# Mutating a minibinder against an IrrE N-terminal-like domain

Our target was an IrrE N-terminal-like domain-containing protein from Bacteroidales.

Target sequence: MKIKWFESFPENPTNPARTDMQNGVIEINRQAYNLLPSHTKQFVIHHEMGHFVLKTLDECKADDYALSQMALKTKYSLRNHIDSVYLLARDDVKRKYHALMSVLTVMANLGDKEAIKLLQNR

Starting binder, 67 residues: SFDDDEDYTPEEEKDEQELFSLFRRALRGDKEAKKELEELIKEMSKKTTSPQIKFLLEVVEYLADKN

A model of the two together, with the target as the first chain:
Amino acid sequence: MKIKWFESFPENPTNPARTDMQNGVIEINRQAYNLLPSHTKQFVIHHEMGHFVLKTLDECKADDYALSQMALKTKYSLRNHIDSVYLLARDDVKRKYHALMSVLTVMANLGDKEAIKLLQNR
Amino acid sequence: SFDDDEDYTPEEEKDEQELFSLFRRALRGDKEAKKELEELIKEMSKKTTSPQIKFLLEVVEYLADKN
């Protein structure tokens, strides 16, 4: 996987990155990417890698890939995931809801009883 | 891609945007936002008949309390 930097994306000036899956290139919009918090910069790279690794256009699957690469690395990993998805998803309610469910599932897999109860009573 | 858009009702969008904005601030440690979030959750819980919104509110409350 190669990373190419562009000064901007003229047609999508607020999109911080995109994946050329055919050529295995993550393209970065410097102007948008450099405005992001550090944890969101990391999320963006893993999210775009998810599109390539999973061969998918599905945003929720790419978000889950990013979570899988970053989860539990710090005590703030799960909140940072939610923060990054909510910052970048704009009006995509499906992605926002999915991020909550993914984090709740991580908590449940760690044995948190309230998370398990919430998933069971869904 | 991070620039997908979906159609949404203005009322649903407004309620969710306020909830999510307070939630993000509460997750980062903003104690005033956490108090406002708790009040908004109570208000929305009393008004909604949507099982999906009720569940969303429970998850948001749980995650805000864990952080």

All the structures and binding changes here were computed, not measured.

## 1. Phe2Tyr

Following Phe2Tyr, predicted binding to the target was greatly enhanced. In the binder's N-terminal loop, phenylalanine had made no lasting contact. Tyrosine packed against target Lys94 and hydrogen-bonded to its backbone, while binder Phe20 picked up target Val93. The added hydroxyl may have helped tether a loose end. This variant became the parent sequence.

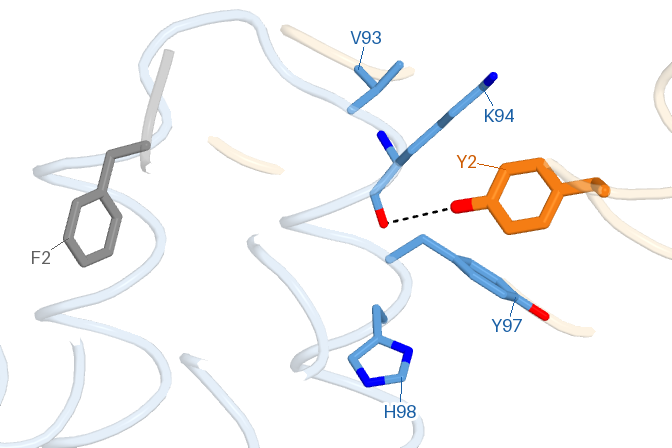
Phe2Tyr near target Val93, Lys94, Tyr97 and His98, with the old side chain gray, the new one orange and target residues blue. Each close-up shows one of several predicted models, with close polar atoms joined by dashes; a bond that most other predictions lack is treated as absent in the text.

## 2. Ser1Thr

Ser1Thr versus the parent sequence came out about equivalent in predicted binding. Neither residue held on to the target from the tip of the binder's loop, so the extra methyl group presumably had little to act on. We kept serine.

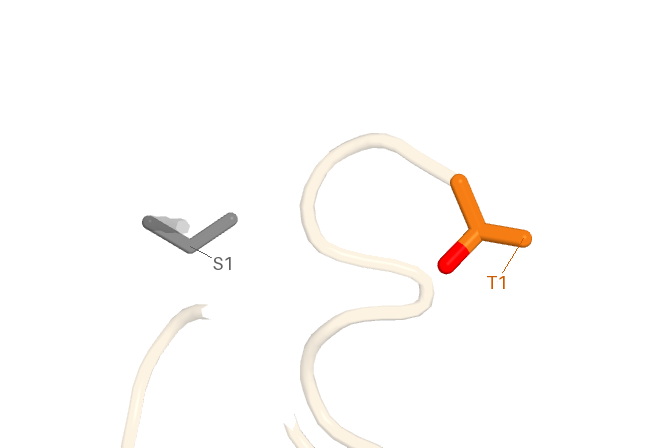
Ser1Thr, with no target residue close enough to be drawn.

## 3. Leu40Thr, Gln52Asn and Phe55Tyr

Together, Leu40Thr, Gln52Asn and Phe55Tyr hurt predicted binding badly. Binder positions 40, in helix 2, and 52, in helix 3, had no stable target contact before or after. Tyr55, also in helix 3, kept phenylalanine's packing on target Met101, Leu118 and Arg122 and added a hydrogen bond to the Leu118 backbone.

Those contacts did not explain the loss. Threonine at 40 might have weakened the binder's own fold, but we could not separate the mutations, and none was kept.

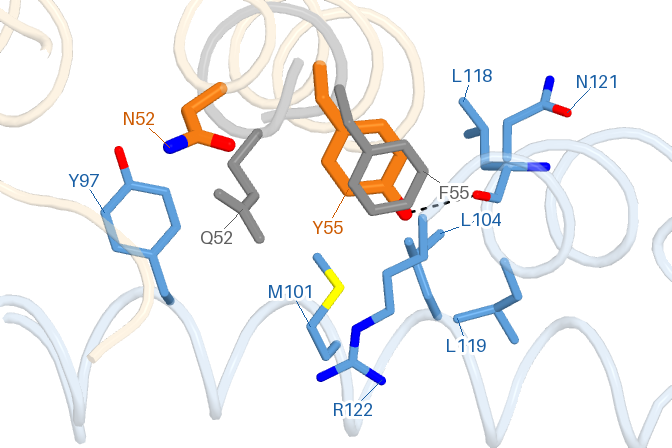
Phe55Tyr and Gln52Asn with target residues including Tyr97, Met101, Leu118 and Arg122.

## 4. Leu63Phe

With Leu63Phe, predicted binding was reduced. Leucine, in binder helix 3, had rested on target Met107. Phenylalanine instead reached target Ile82, Leu100, Val103 and Leu104. That looked like a good hydrophobic match, yet touching more of the target did not pay. Perhaps the rigid ring fitted the space less comfortably. Leucine stayed.

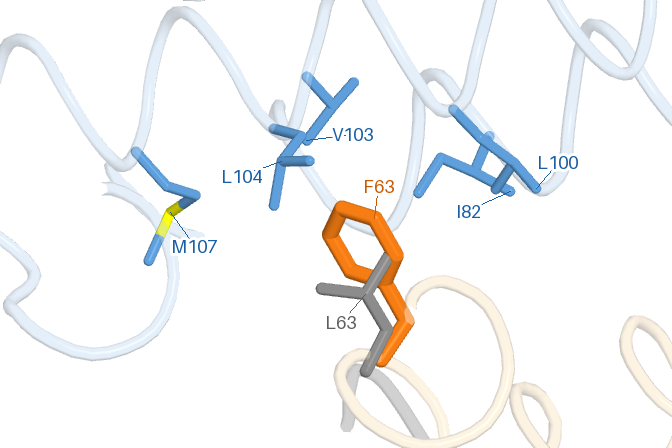
Leu63Phe among target Ile82, Leu100, Val103, Leu104 and Met107.

## 5. Phe55Ser

Phe55Ser was far weaker than the parent sequence in predicted binding. The binder's ring had covered target Met101, Leu118 and Arg122, and with serine the binder could no longer be placed reliably. A small polar side chain probably left that largely nonpolar surface uncovered, which suggested that position 55 was an anchor. We retained phenylalanine.

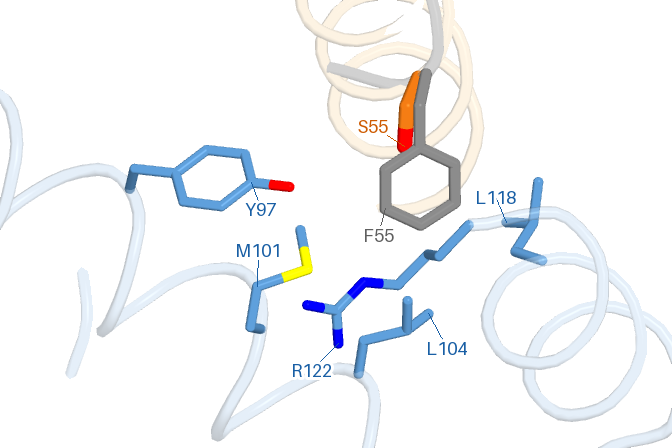
Phe55Ser with target Tyr97, Met101, Leu104, Leu118 and Arg122.

## 6. Tyr62Lys

The Tyr62Lys change severely hurt predicted binding. From binder helix 3, tyrosine had hydrogen-bonded to target Asp112 and packed on Asp112, Glu114 and Leu118. You might expect lysine to suit those acidic neighbors, but no dependable binding arrangement emerged. Apparently a flexible positive charge could not replace a broad ring with a well-placed hydroxyl. Tyrosine stayed.

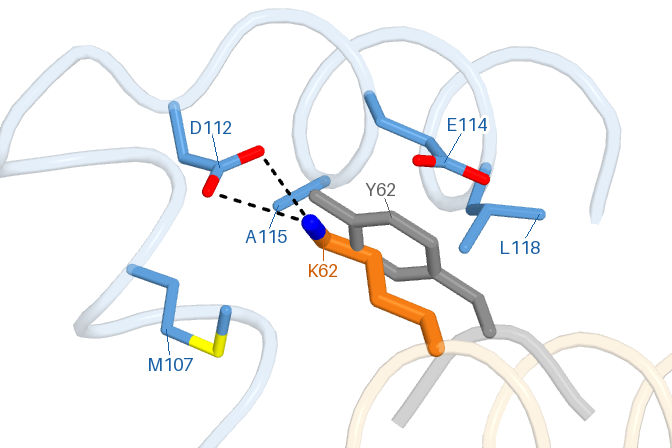
Tyr62Lys beside target Met107, Asp112, Glu114, Ala115 and Leu118.

## 7. Ser1Phe, Arg28Lys and Tyr62Trp

Following Ser1Phe, Arg28Lys and Tyr62Trp, predicted binding was reduced. The binder shifted on the target, and its previously free first residue made backbone hydrogen bonds and packed on a patch including target Pro16, Phe43, His47 and Leu88. In helix 1, binder Lys28 preserved arginine's salt bridge to target Asp83.

Binder Trp62 spread onto target Leu104, Met107 and Ala115, and its hydrogen bond went to Glu114 in place of Asp112. Meanwhile, binder Val59 lost target Met101. The new contacts may have come at the expense of the original fit, though no single mutation could be blamed. We kept none.

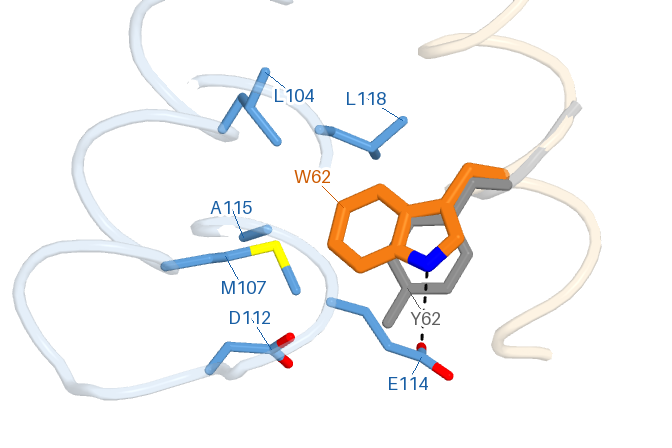
Tyr62Trp with target Leu104, Met107, Asp112, Glu114, Ala115 and Leu118.

## 8. Ser1Trp

Set against the parent sequence, Ser1Trp was predicted to bind more weakly. Like serine, tryptophan found no lasting partner. Farther along the binder, Phe20 lost target Val93, and Arg24 lost its hydrogen bond to the backbone of target Asp83. Bulk at the terminus may have disturbed the fit indirectly, so serine remained.

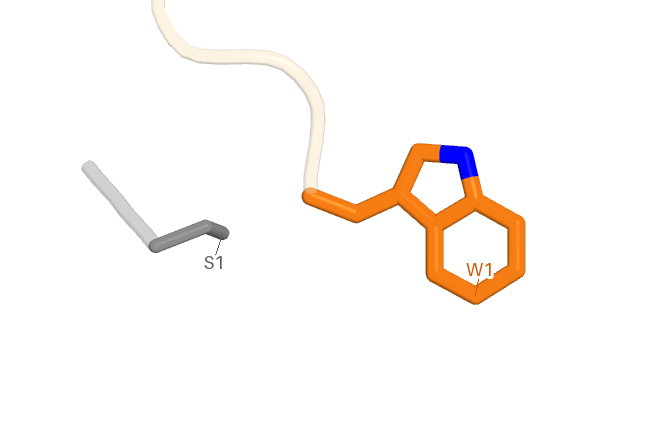
Ser1Trp, with no target residue near enough to be shown.

## 9. Phe20Trp

The Phe20Trp change did major harm to predicted binding. Phenylalanine, in binder helix 1, had nestled among target Tyr86, Val93, Lys96 and Tyr97. Tryptophan kept Tyr86 and Lys96 and reached Leu100, but gave up Val93 and Tyr97. Binder Leu56 also lost target Tyr97, which binder Phe55 now touched. The larger ring was probably too much for this site, and we kept phenylalanine.

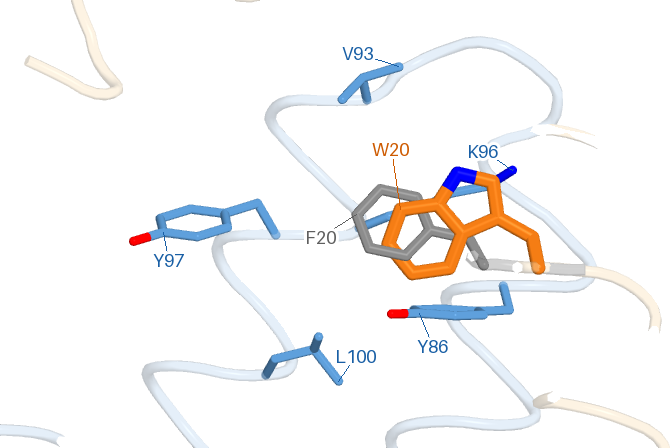
Phe20Trp among target Tyr86, Val93, Lys96, Tyr97 and Leu100.

## 10. Leu63Glu

After Leu63Glu, predicted binding was sharply reduced. The binder residue traded target Met107 for Val103, and binder Val59 lost target Met101. Burying a carboxylate among nonpolar side chains is costly, which likely mattered here. Taken with the phenylalanine result, this suggested that the site cared about both shape and hydrophobicity. Leucine stayed again.

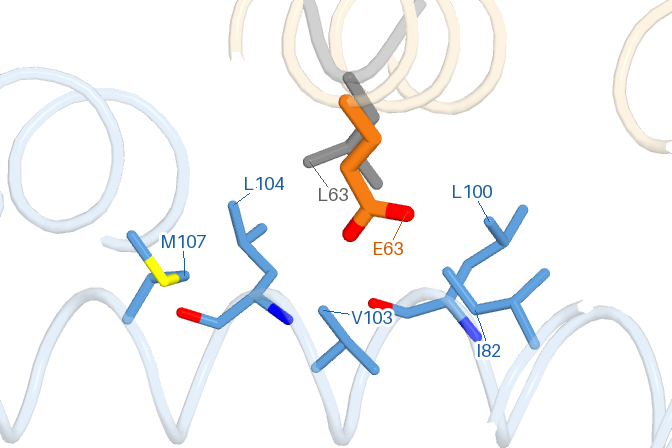
Leu63Glu with target Ile82, Leu100, Val103, Leu104 and Met107.

## 11. Tyr2Asn, Phe20His and Phe23Met

The variant with Tyr2Asn, Phe20His and Phe23Met was roughly equivalent to the parent sequence in predicted binding. Binder Asn2 let go of target Lys94. His20 kept target Tyr86, Val93 and Lys96, lost Tyr97, and added a hydrogen bond to Tyr86. Met23, in helix 1, held target Tyr86 but lost phenylalanine's contacts with Ile82 and Leu100.

The new bond, along with one from the backbone of binder Leu27 to target Arg79, may have offset the losses. Evidently Tyr2 was dispensable in this combination. The parent sequence stood.

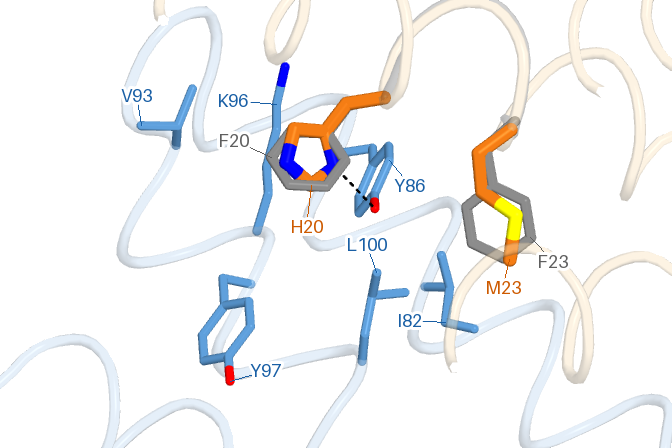
Phe20His and Phe23Met with target Ile82, Tyr86, Val93, Lys96, Tyr97 and Leu100.

## 12. Arg24His

The Arg24His change helped predicted binding. In binder helix 1, arginine had formed a salt bridge with target Asp83, hydrogen-bonded to its backbone, and packed on Tyr86 and Leu87. Histidine gave up the salt bridge but kept the packing and made a hydrogen bond to Asp83.

The backbone of binder Leu27 also bonded to target Arg79, and binder Leu63 reached target Leu100. A compact ring may have let the helices settle better, while binder Arg28 still paired with the aspartate. His24 joined the parent sequence.

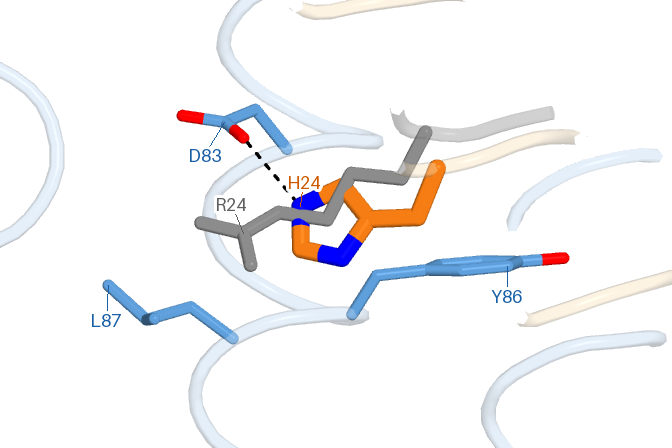
Arg24His beside target Asp83, Tyr86 and Leu87.

## 13. Gln17Asn

Following Gln17Asn, predicted binding was essentially unaltered. Glutamine, in binder helix 1, had leaned on target Val93, which the shorter asparagine only grazed. At the far end, binder Asn67 gained contact with target Arg79. The packing from position 17 seemed to matter little, and we kept glutamine.

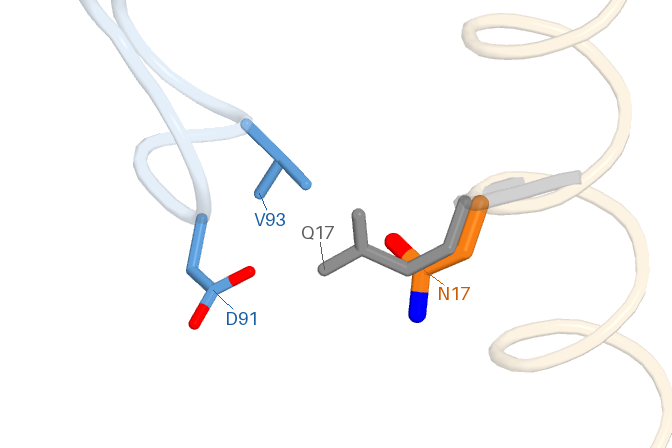
Gln17Asn near target Asp91 and Val93.

## 14. Arg28Lys, Phe55Tyr and Tyr62Lys

Compared with the parent sequence, the combination of Arg28Lys, Phe55Tyr and Tyr62Lys was predicted to bind far more weakly. None of the new residues held a stable contact. Gone were the salt bridge to target Asp83, the packing around target Met101 and Leu118, and the hydrogen bond to target Asp112. Tyr62Lys was the likeliest cause, since it had been so damaging alone. We discarded the variant.

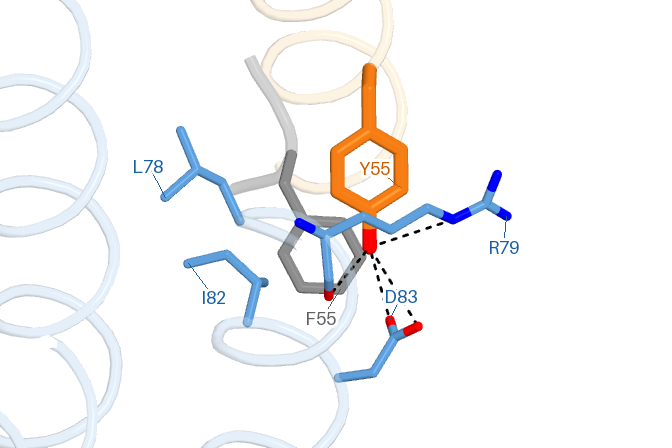
Phe55Tyr, with the old binder laid onto the new pose, near target Leu78, Arg79, Ile82 and Asp83.

## 15. Asp7Glu, Glu16Met and Phe55Tyr

Together, Asp7Glu, Glu16Met and Phe55Tyr helped predicted binding. Binder loop position 7 stayed free of the target. In helix 1, Met16 packed on target Val93, a natural nonpolar partner, where glutamate had made no lasting contact in the parent sequence. Tyr55 kept the ring's packing and hydrogen-bonded to the backbone of target Leu118.

Binder Glu13 also reached target Val93, and the backbone of binder Gln52 bonded to target Tyr97. Met16 and Tyr55 were both plausible contributors, but neither was tested alone. Tyr55 had also appeared in two much poorer variants, so its companions evidently mattered. We carried all three mutations forward.

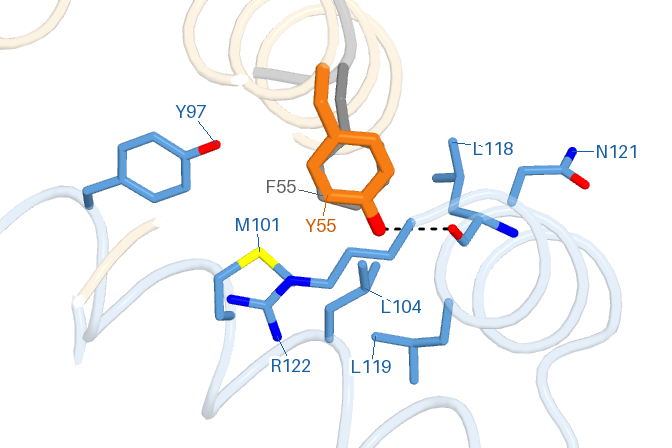
Phe55Tyr with target residues including Tyr97, Met101, Leu118 and Arg122.

## 16. Phe20Trp, Arg28Ile and Lys66Arg

With Phe20Trp, Arg28Ile and Lys66Arg, predicted binding was greatly reduced. Binder Trp20 again exchanged target Val93 for Leu100, though this time it kept Tyr97. Uncharged Ile28 could not form the salt bridge to target Asp83. In helix 3, Arg66 maintained lysine's salt bridge to target Asp112 but lost its packing on Met107. Tryptophan was suspect from its earlier test, and the missing salt bridge may have added to the cost. None was kept.

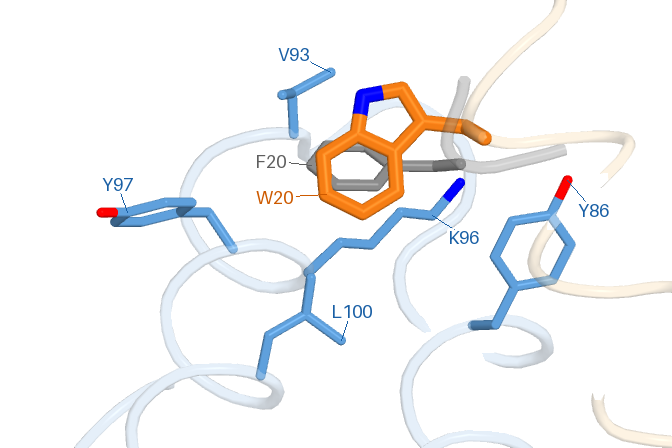
Phe20Trp with target Tyr86, Val93, Lys96, Tyr97 and Leu100.

## 17. Glu58Phe

Glu58Phe versus the parent sequence was about even in predicted binding. From binder helix 3, both side chains merely brushed target Leu118. The position was probably too peripheral for a hydrophobic ring to bury much surface, and glutamate stayed.

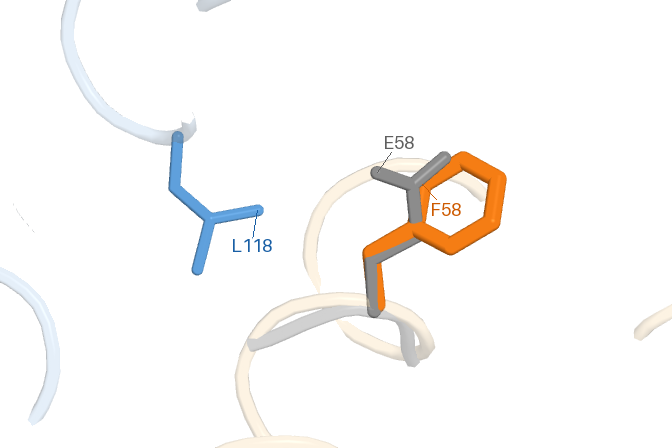
Glu58Phe beside target Leu118.

## The final design and what the target favored

Our best design was variant 15, carrying Phe2Tyr, Asp7Glu, Glu16Met, Arg24His and Phe55Tyr. It was predicted to bind far better than the start, with a confidently modelled interface.

Final sequence: SYDDDEEYTPEEEKDMQELFSLFHRALRGDKEAKKELEELIKEMSKKTTSPQIKYLLEVVEYLADKN

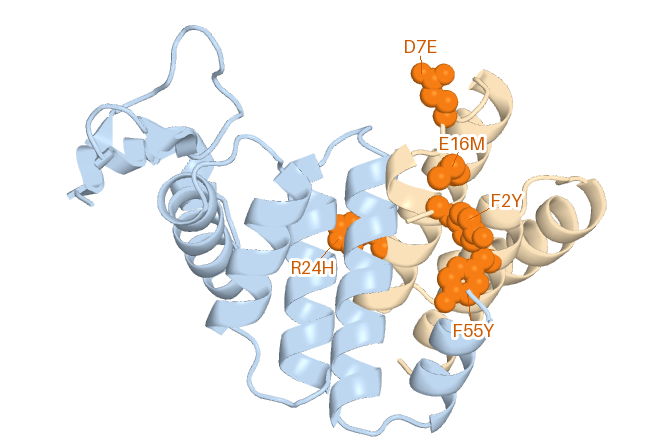
The final complex, with the target pale blue, the binder pale orange and side chains that differ from the start as orange spheres.

So what did this target want? The predictions favored two binder helices laid against a largely nonpolar surface with polar partners at its edges. On helix 1, they favored a modest ring at 20 against target Tyr86, Val93, Lys96 and Tyr97, and histidine at 24 by target Asp83. The best design also had nonpolar side chains at 16, 23 and 27, and a positive charge at 28.

On helix 3, they favored an aromatic ring at 55 over target Met101 and Leu118, tyrosine at 62 bonding to target Asp112, and leucine at 63. Lys66 supplied a further salt bridge to that aspartate. In the loop, tyrosine at 2 brought a large predicted gain, although its contact with target Lys94 did not persist in the final model.

The predictions disfavored large aromatics at binder position 1, tryptophan at 20, serine at 55, lysine at 62, and phenylalanine or glutamate at 63. Throughout, they favored side chains that fitted their site over those that simply touched more of the target.